The target is cytochrome c-551 from Pseudomonadota.

Target sequence: MTRTLSIRQALTVAALASATLFSSSAFAFDAAAADATLRREGCFKCHAADRKKDGPTYREVAARYKGKPDAEKRLLTHITTGEKAKFADGHEEDHKIIKTKDVNEIKNAIQWILSL

Starting binder sequence: DFADFFEGLSDEERVAVGRAFLDWYEAREREVERMVESGKSSPEEIAAAQAELSRAMDLMDESIERWLAAHQ

Backbone model:
Amino acid sequence: MTRTLSIRQALTVAALASATLFSSSAFAFDAAAADATLRREGCFKCHAADRKKDGPTYREVAARYKGKPDAEKRLLTHITTGEKAKFADGHEEDHKIIKTKDVNEIKNAIQWILSL
Amino acid sequence: DFADFFEGLSDEERVAVGRAFLDWYEAREREVERMVESGKSSPEEIAAAQAELSRAMDLMDESIERWLAAHQ
């Protein structure tokens, strides 16, 4: 009797553990929310994931920071404090400062970019 | 308190500070890379330099996050 219940209980525990692990993995970023943030902020006017526009592609940005432990904080600094972008021909443009002040929204967009 | 550093700055001053910090950080990062590649620096010196970079970035991040929260 006890051993039979233990088998069913073991299967239930395994299912719960698996679901818990999956839930933890799923919270790195929300891609739909990141798209919405970047679109609302006008970032796609100069960037795309794979197509070069006025700015580097987001894949190029991700590659620049791949493997760096400070990647999220460096990007946060870049887009919240702004900086002048210097181009090879010597001209400068003001890099757009993201307008939202919601840190979680900003970090979600950054994590999507870094995932590419 | 460094975390309040951005409160009194104009948008242009925040840009200048952010730019100066990132330039310093990148130059120092390259210097640490040379320390590792050269083999002339002790592991302790390399670890101290890496800790300097990590602490500096944490302070900058804290200042930015506080500024964002105050201006939401």
């Amino acid at each position: 009797m006890t051993r039979t219940l233990s088998i069913r209980q073991a299967l239930t525990v395994a299912a719960l553990a698996s679901a818990t692990l999956f839930s933890s993995s799923a919270f790195a970023f929300d891609a739909a929310a990141a798209d919405a943030t970047l679109r609302r902020e006008g970032c796609f006017k100069c960037h795309a994931a794979d197509r070069k526009k006025d700015g580097p592609t987001y894949r190029e940005v991700a590659a620049r920071y791949k493997g760096k432990p400070d990647a999220e904080k460096r990007l946060l600094t870049h887009i919240t404090t702004g900086e002048k972008a210097k181009f090879a021909d010597g001209h400068e443009e003001d890099h757009k400062i993201i307008k939202t002040k919601d840190v979680n929204e900003i970090k979600n967009a950054i994590q999507w970019i870094l995932s590419l | 308190d460094f975390a309040d550093f951005f409160e009194g700055l104009s948008d242009e001053e925040r840009v200048a500070v952010g730019r100066a910090f990132l330039d310093w950080y990148e130059a120092r990062e390259r210097e640490v890379e040379r320390m590792v590649e050269s083999g002339k620096s002790s592991p302790e010196e390399i670890a101290a330099a890496q800790a300097e970079l990590s602490r500096a970035m944490d302070l900058m991040d804290e200042s930015i996050e506080r500024w964002l929260a105050a201006h939401q």

Every structure here, and every gain, loss or tie in binding, is a computed estimate rather than a measurement.

Against the starting binder, our first template, M60->R is predicted to give a far poorer binder. M60, on the binder's second helix, only grazes target T77, and with arginine there is no reliable binding pose. A long cationic side chain may be hard to accommodate near the target helix carrying K73 and R74. The template stays.

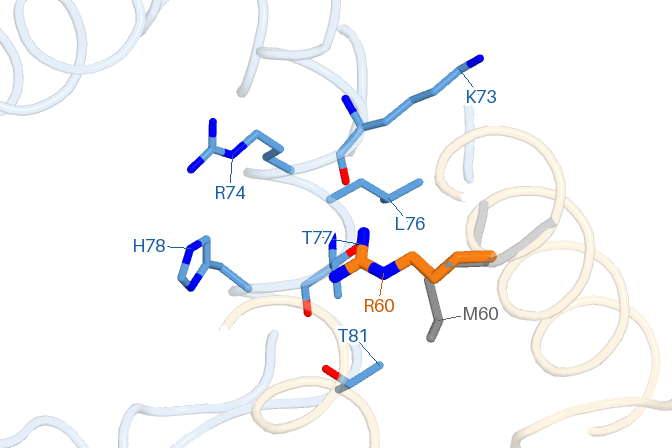
Binder M60->R overlaid on the template pose near target K73, R74 and T77, with the old side chain gray, the new one orange and target residues blue. In every panel, a dashed line is a polar contact in that particular model; the description keeps to bonds found in a majority of the models.

Design E29->S with I64->A: binding is likely far looser than the template's. On the binder's first helix, E29 forms salt bridges with target K68 and R74, while on the second, I64 rests against target L76, T77 and T81. The smaller replacements give up both charge and nonpolar bulk, and the model finds no convincing complex. Either loss could be responsible, and neither mutation is kept.

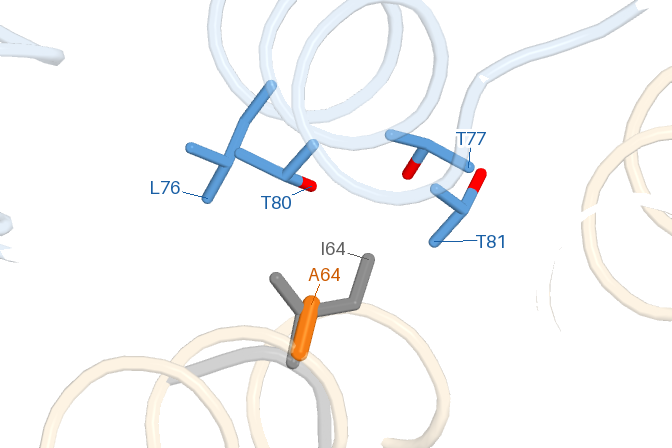
Binder I64->A overlaid on the template pose, with target L76, T77, T80 and T81.

The design carrying A47->D and E65->V gains predicted affinity. Both sit on the binder's second helix, where position 47 makes no lasting contact before or after. V65 keeps the packing of E65 against target V103 but gives up its salt bridge to K107; a nonpolar side chain may simply suit that valine neighbor better. The first helix also shifts its contacts: binder R14 and R19 gain hydrogen bonds to the target backbone at T80 and T81, and binder V15 moves from target G82 to I97. The mutations cannot be credited separately, and both enter the template.

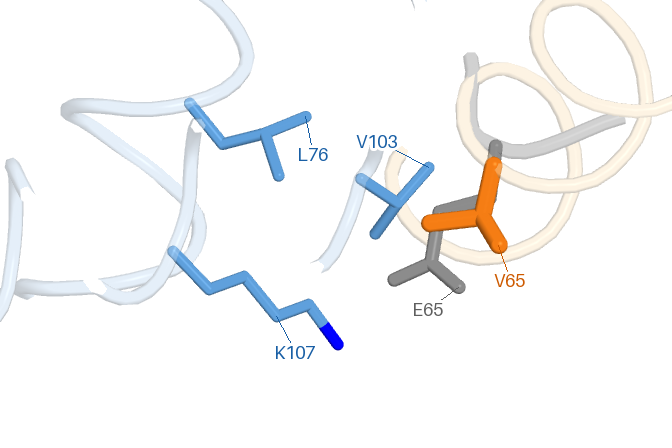
Binder E65->V, with target L76, V103 and K107.

With E37->R and M60->R, computed binding comes out far weaker than for the template. Binder E37, on the first helix, has no regular target partner, and M60 again only brushes target T77. No dependable pose emerges. Since M60->R did this alone on the earlier template, it is the likelier cause, and the pair is dropped.

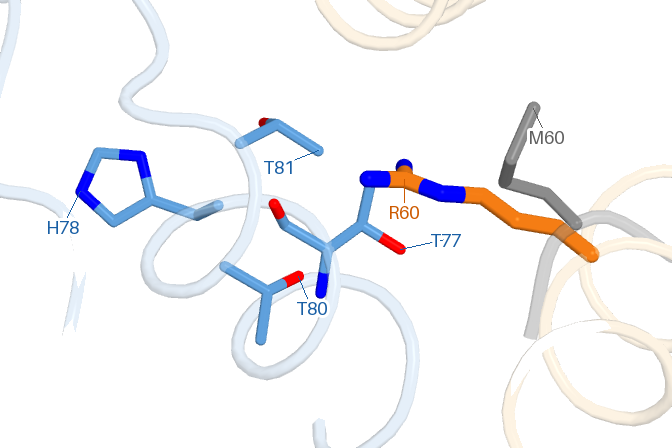
Binder M60->R overlaid on the template pose, with target T77, H78, T80 and T81.

For E12->D, predicted binding is essentially unchanged from the template. Neither acid at this first-helix position holds a contact with the target, so shortening it while keeping the charge probably matters little. The template retains E12.

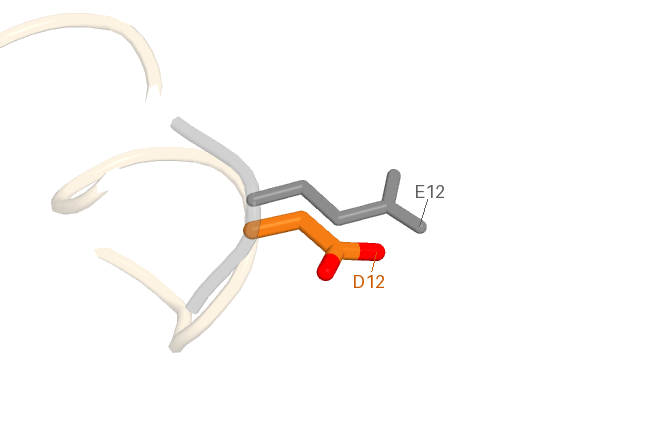
Binder E12->D, with no target residue close enough to draw.

The short prediction for V15->L with D61->L is much worse. In the template, binder V15 lies against target I97 and binder D61 against target K73; the double mutant has no trustworthy pose. Leucine changes the branching at 15 and removes a negative charge beside a lysine at 61. Either could disturb the fit, and neither goes forward.

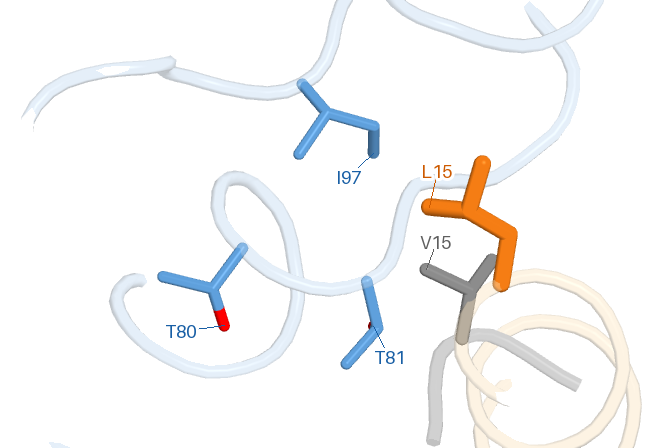
Binder V15->L, with target T80, T81 and I97.

Against the template, D61->E is predicted to leave binding about the same. The longer acid still lies along target K73 and now makes salt bridges with K73 and K107, but it also approaches the like-charged target E72. Meanwhile, binder R14 and R19 lose their hydrogen bonds to target T80 and T81, and V15 leaves target I97. The gains and losses may cancel, and the template stands.

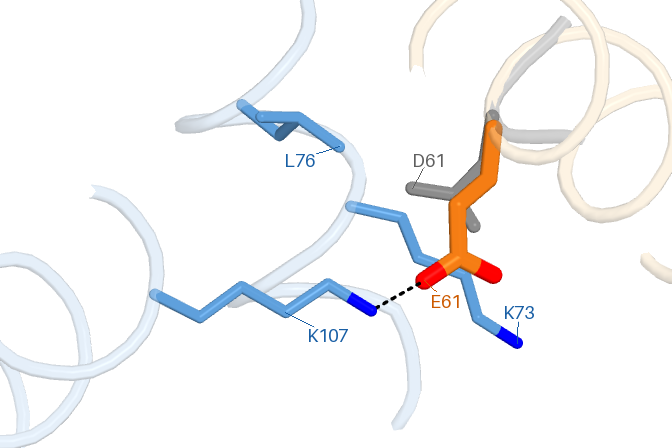
Binder D61->E, with target K73, L76 and K107.

Design W67->A with Q72->W: binding is likely much looser than the template's. Near the binder's C-terminus, W67 and Q72 both lean on target K101, and Q72 also hydrogen-bonds to its backbone. The mutations remove a broad ring from the helix and put one on the terminal loop, leaving no credible pose. Disrupted packing around that lysine is a plausible cause, and the pair is set aside.

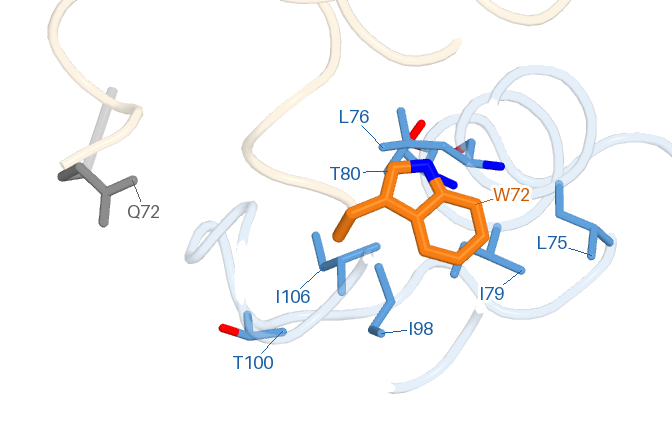
Binder Q72->W overlaid on the template pose, with nearby target residues including L76, T80, T100 and I106.

The E26->D design gains predicted affinity. In the template, E26 on the binder's first helix sits near the like-charged target E83 with no salt bridge to compensate. D26 remains near E83 but pairs with target R74, which suggests that the shorter acid is better placed here. Binder L68 also picks up target I106, although R14 and R19 let go of the target backbone at T80 and T81, and V15 slips off target I97. D26 joins the template.

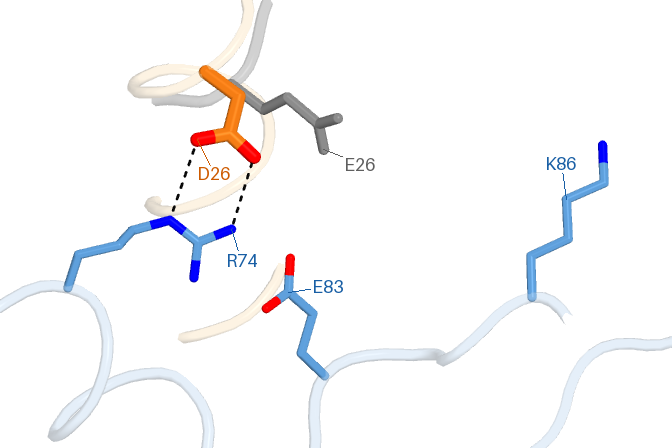
Binder E26->D, with target R74, E83 and K86.

With V15->I and D61->E, modelled binding comes out stronger than for the template. Binder V15 only skims target T81 and I97, whereas the larger isoleucine settles against I97, a natural nonpolar pairing. E61 keeps the salt bridge that D61 makes here with target K107 and adds one to K73, again near target E72. Binder R14 regains its hydrogen bond to target T80, and M60 now presses on target T77. D61->E was neutral on the previous template, which hints at a role for I15 without isolating it. Both mutations are carried forward.

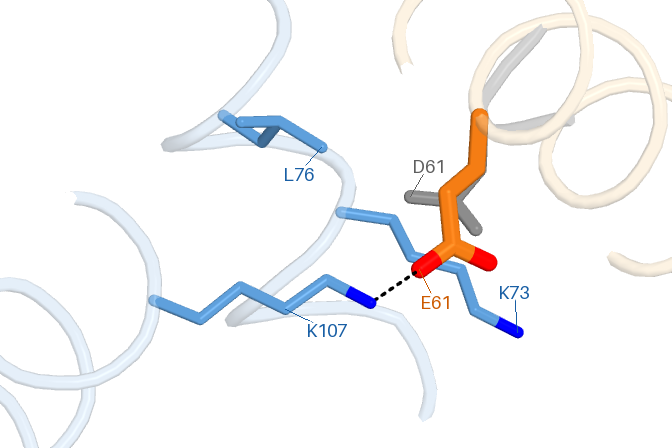
Binder D61->E, with target K73, L76 and K107.

For E61->D with Q72->R, predicted binding deteriorates relative to the template. The shorter acid still touches target K73 and pairs with K107, but loses the K73 salt bridge. Binder R72 lies against target K101 as the glutamine did, now placing a positive charge by a lysine. Either change could be costly, so the template keeps E61 and Q72.

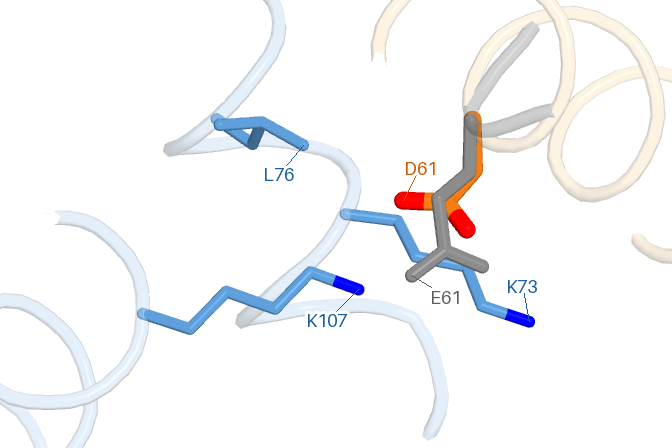
Binder E61->D, with target K73, L76 and K107.

In a word, the prediction for R14->N with D26->E is worse. Binder N14 loses the arginine's hydrogen bond to the backbone of target T80 and merely grazes T81, probably for lack of reach. E26 pairs with target R64 as well as R74, but binder W67 and L68 lose their packing on target K101 and I106. An added salt bridge evidently does not ensure a better overall prediction, and neither mutation is kept.

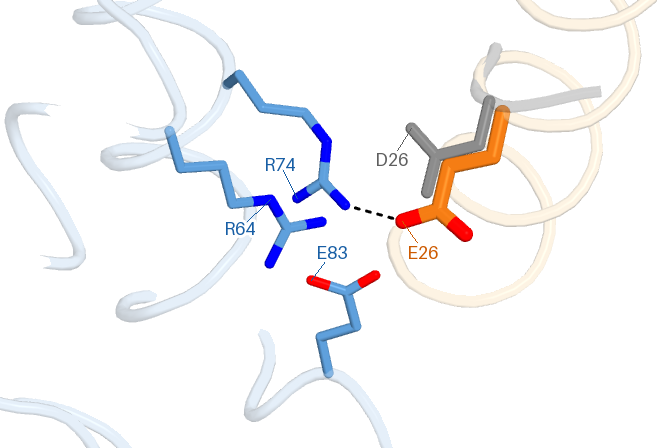
Binder D26->E, with target R64, R74 and E83.

Against the template, E61->K is predicted to give a far poorer binder. Binder E61 pairs with target K73 and K107, and with lysine in its place no reliable complex is found. Repulsion from those lysines is the natural inference, and nearby target E72 apparently cannot offset it. E61 stays.

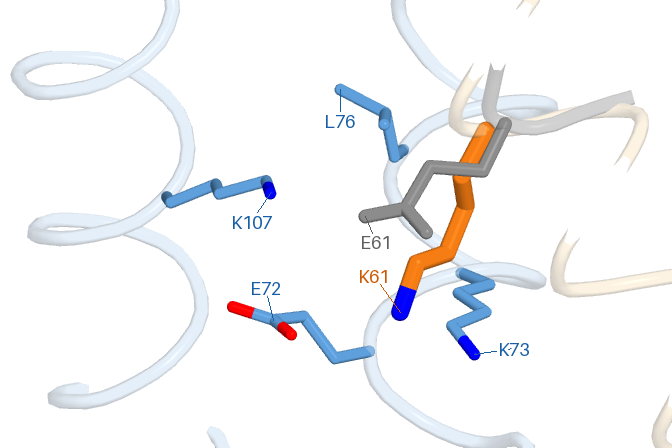
Binder E61->K overlaid on the template pose, with target E72, K73, L76 and K107.

Design R19->F with L53->F: binding is likely far looser than the template's. Despite lying near target K84, binder R19 hydrogen-bonds to the backbone of target G82 and forms a salt bridge with D94. Phenylalanine can do neither and rests on target E83 instead. On the second helix, L53 just brushes target D70, and F53 finds no lasting partner. Binder R14 and M60 also lose their contacts with target T80 and T77. The lost polar interactions at 19 are a likely but unisolated cause, and the template stands.

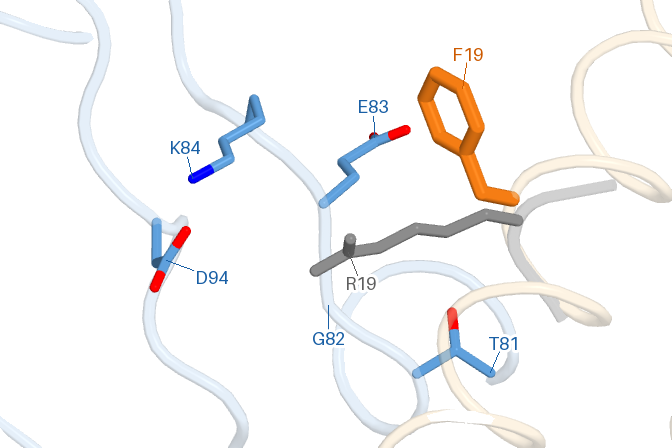
Binder R19->F, with target T81, G82, E83, K84 and D94.

The A69->E design keeps roughly the template's predicted affinity. A69, late in the binder's second helix, makes no regular target contact, and glutamate only skims target V103, which binder V65 now also contacts. The new charge finds no partner, which may explain the tie. It is not adopted.

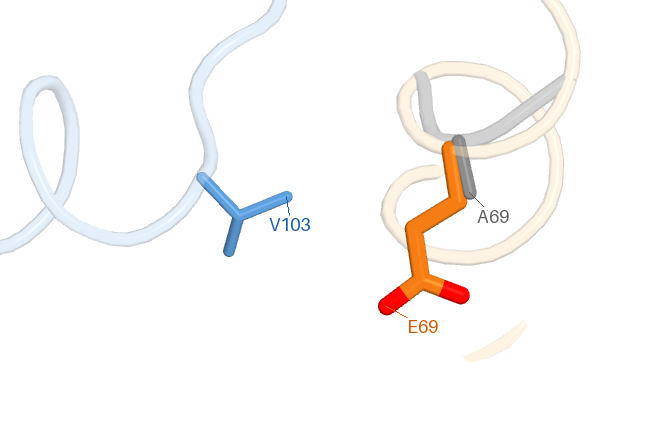
Binder A69->E, with target V103.

With D23->S and R30->A, computed binding comes out about equal to the template's. Neither first-helix position engages the target before or after, so these charges seem dispensable as a pair. Binder Y25 gains packing against target D70 without a clear benefit, and the template is unchanged.

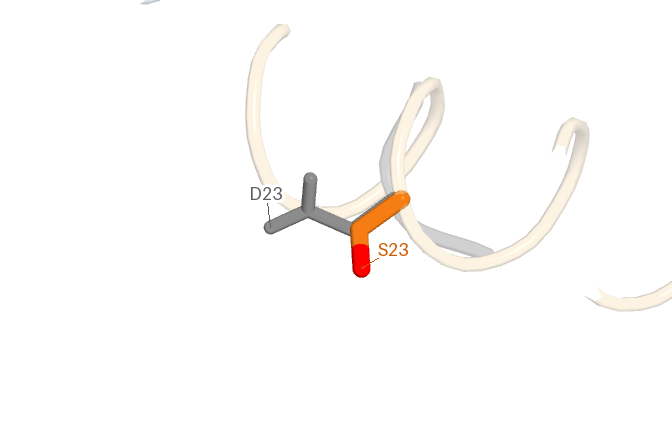
Binder D23->S, with no target residue close enough to draw.

For D26->P with L53->Y, predicted binding deteriorates relative to the template. Binder P26 cannot form the aspartate's salt bridge and hardly reaches target R74; proline also tends to distort a helix. Y53 loses the leucine's faint contact with target D70. Binder H71 gains a backbone hydrogen bond to target K101, but E29 loses its salt bridge to target K68 and M57 comes away from target D70. The proline is a plausible, unproven culprit, and both mutations are dropped.

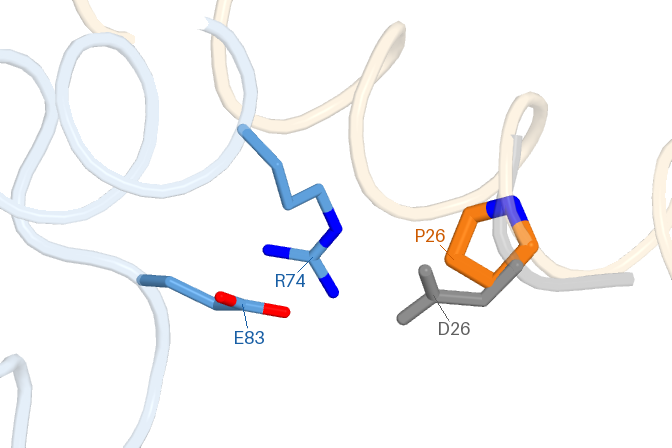
Binder D26->P, with target R74 and E83.

The best design overall carries V15->I, E26->D, A47->D, D61->E and E65->V. It has a confidently modelled interface and is predicted to bind far better than the starting binder.

Final binder sequence: DFADFFEGLSDEERIAVGRAFLDWYDAREREVERMVESGKSSPEEIDAAQAELSRAMDLMEESIVRWLAAHQ

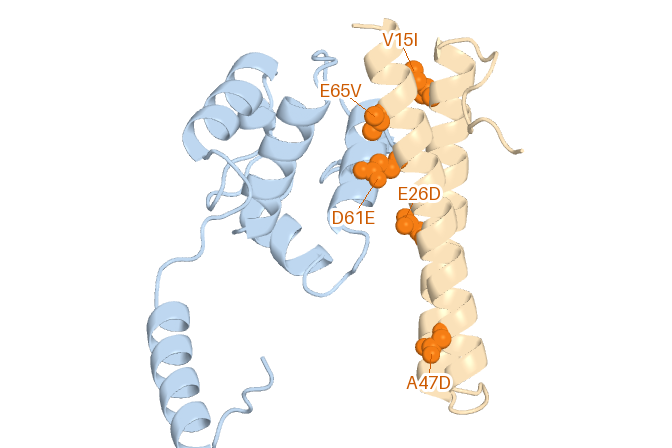
The final complex, with the target pale blue, the binder pale orange and the side chains that differ from the start as orange spheres.

For this target, the predictions favor binder acids facing its basic residues: aspartate at 26 for R74, glutamate at 61 for K73 and K107, and the retained E29 and D58 for K68 and K73. They also favor nonpolar packing, with binder I15 on target I97, L22 and M60 on target T77, M57 along target K73 and R74, I64 on target L76, T77 and T80, and W67 and L68 around target K101, V103 and I106. Binder R14 and R19 supply long hydrogen-bond donors to the target backbone at T80 and G82, with R19 also pairing with target D94. Binder positions 12, 23, 30 and 69 appear tolerant of the mutations tried.

The clearest things to avoid, by these predictions, are arginine at binder position 60 and lysine at 61. Shrinking binder R14, E29, I64 or W67, putting leucine at 15 or 61, phenylalanine at 19 or proline at 26, and enlarging position 53 or 72 also look unfavorable, though each was tried only alongside another mutation.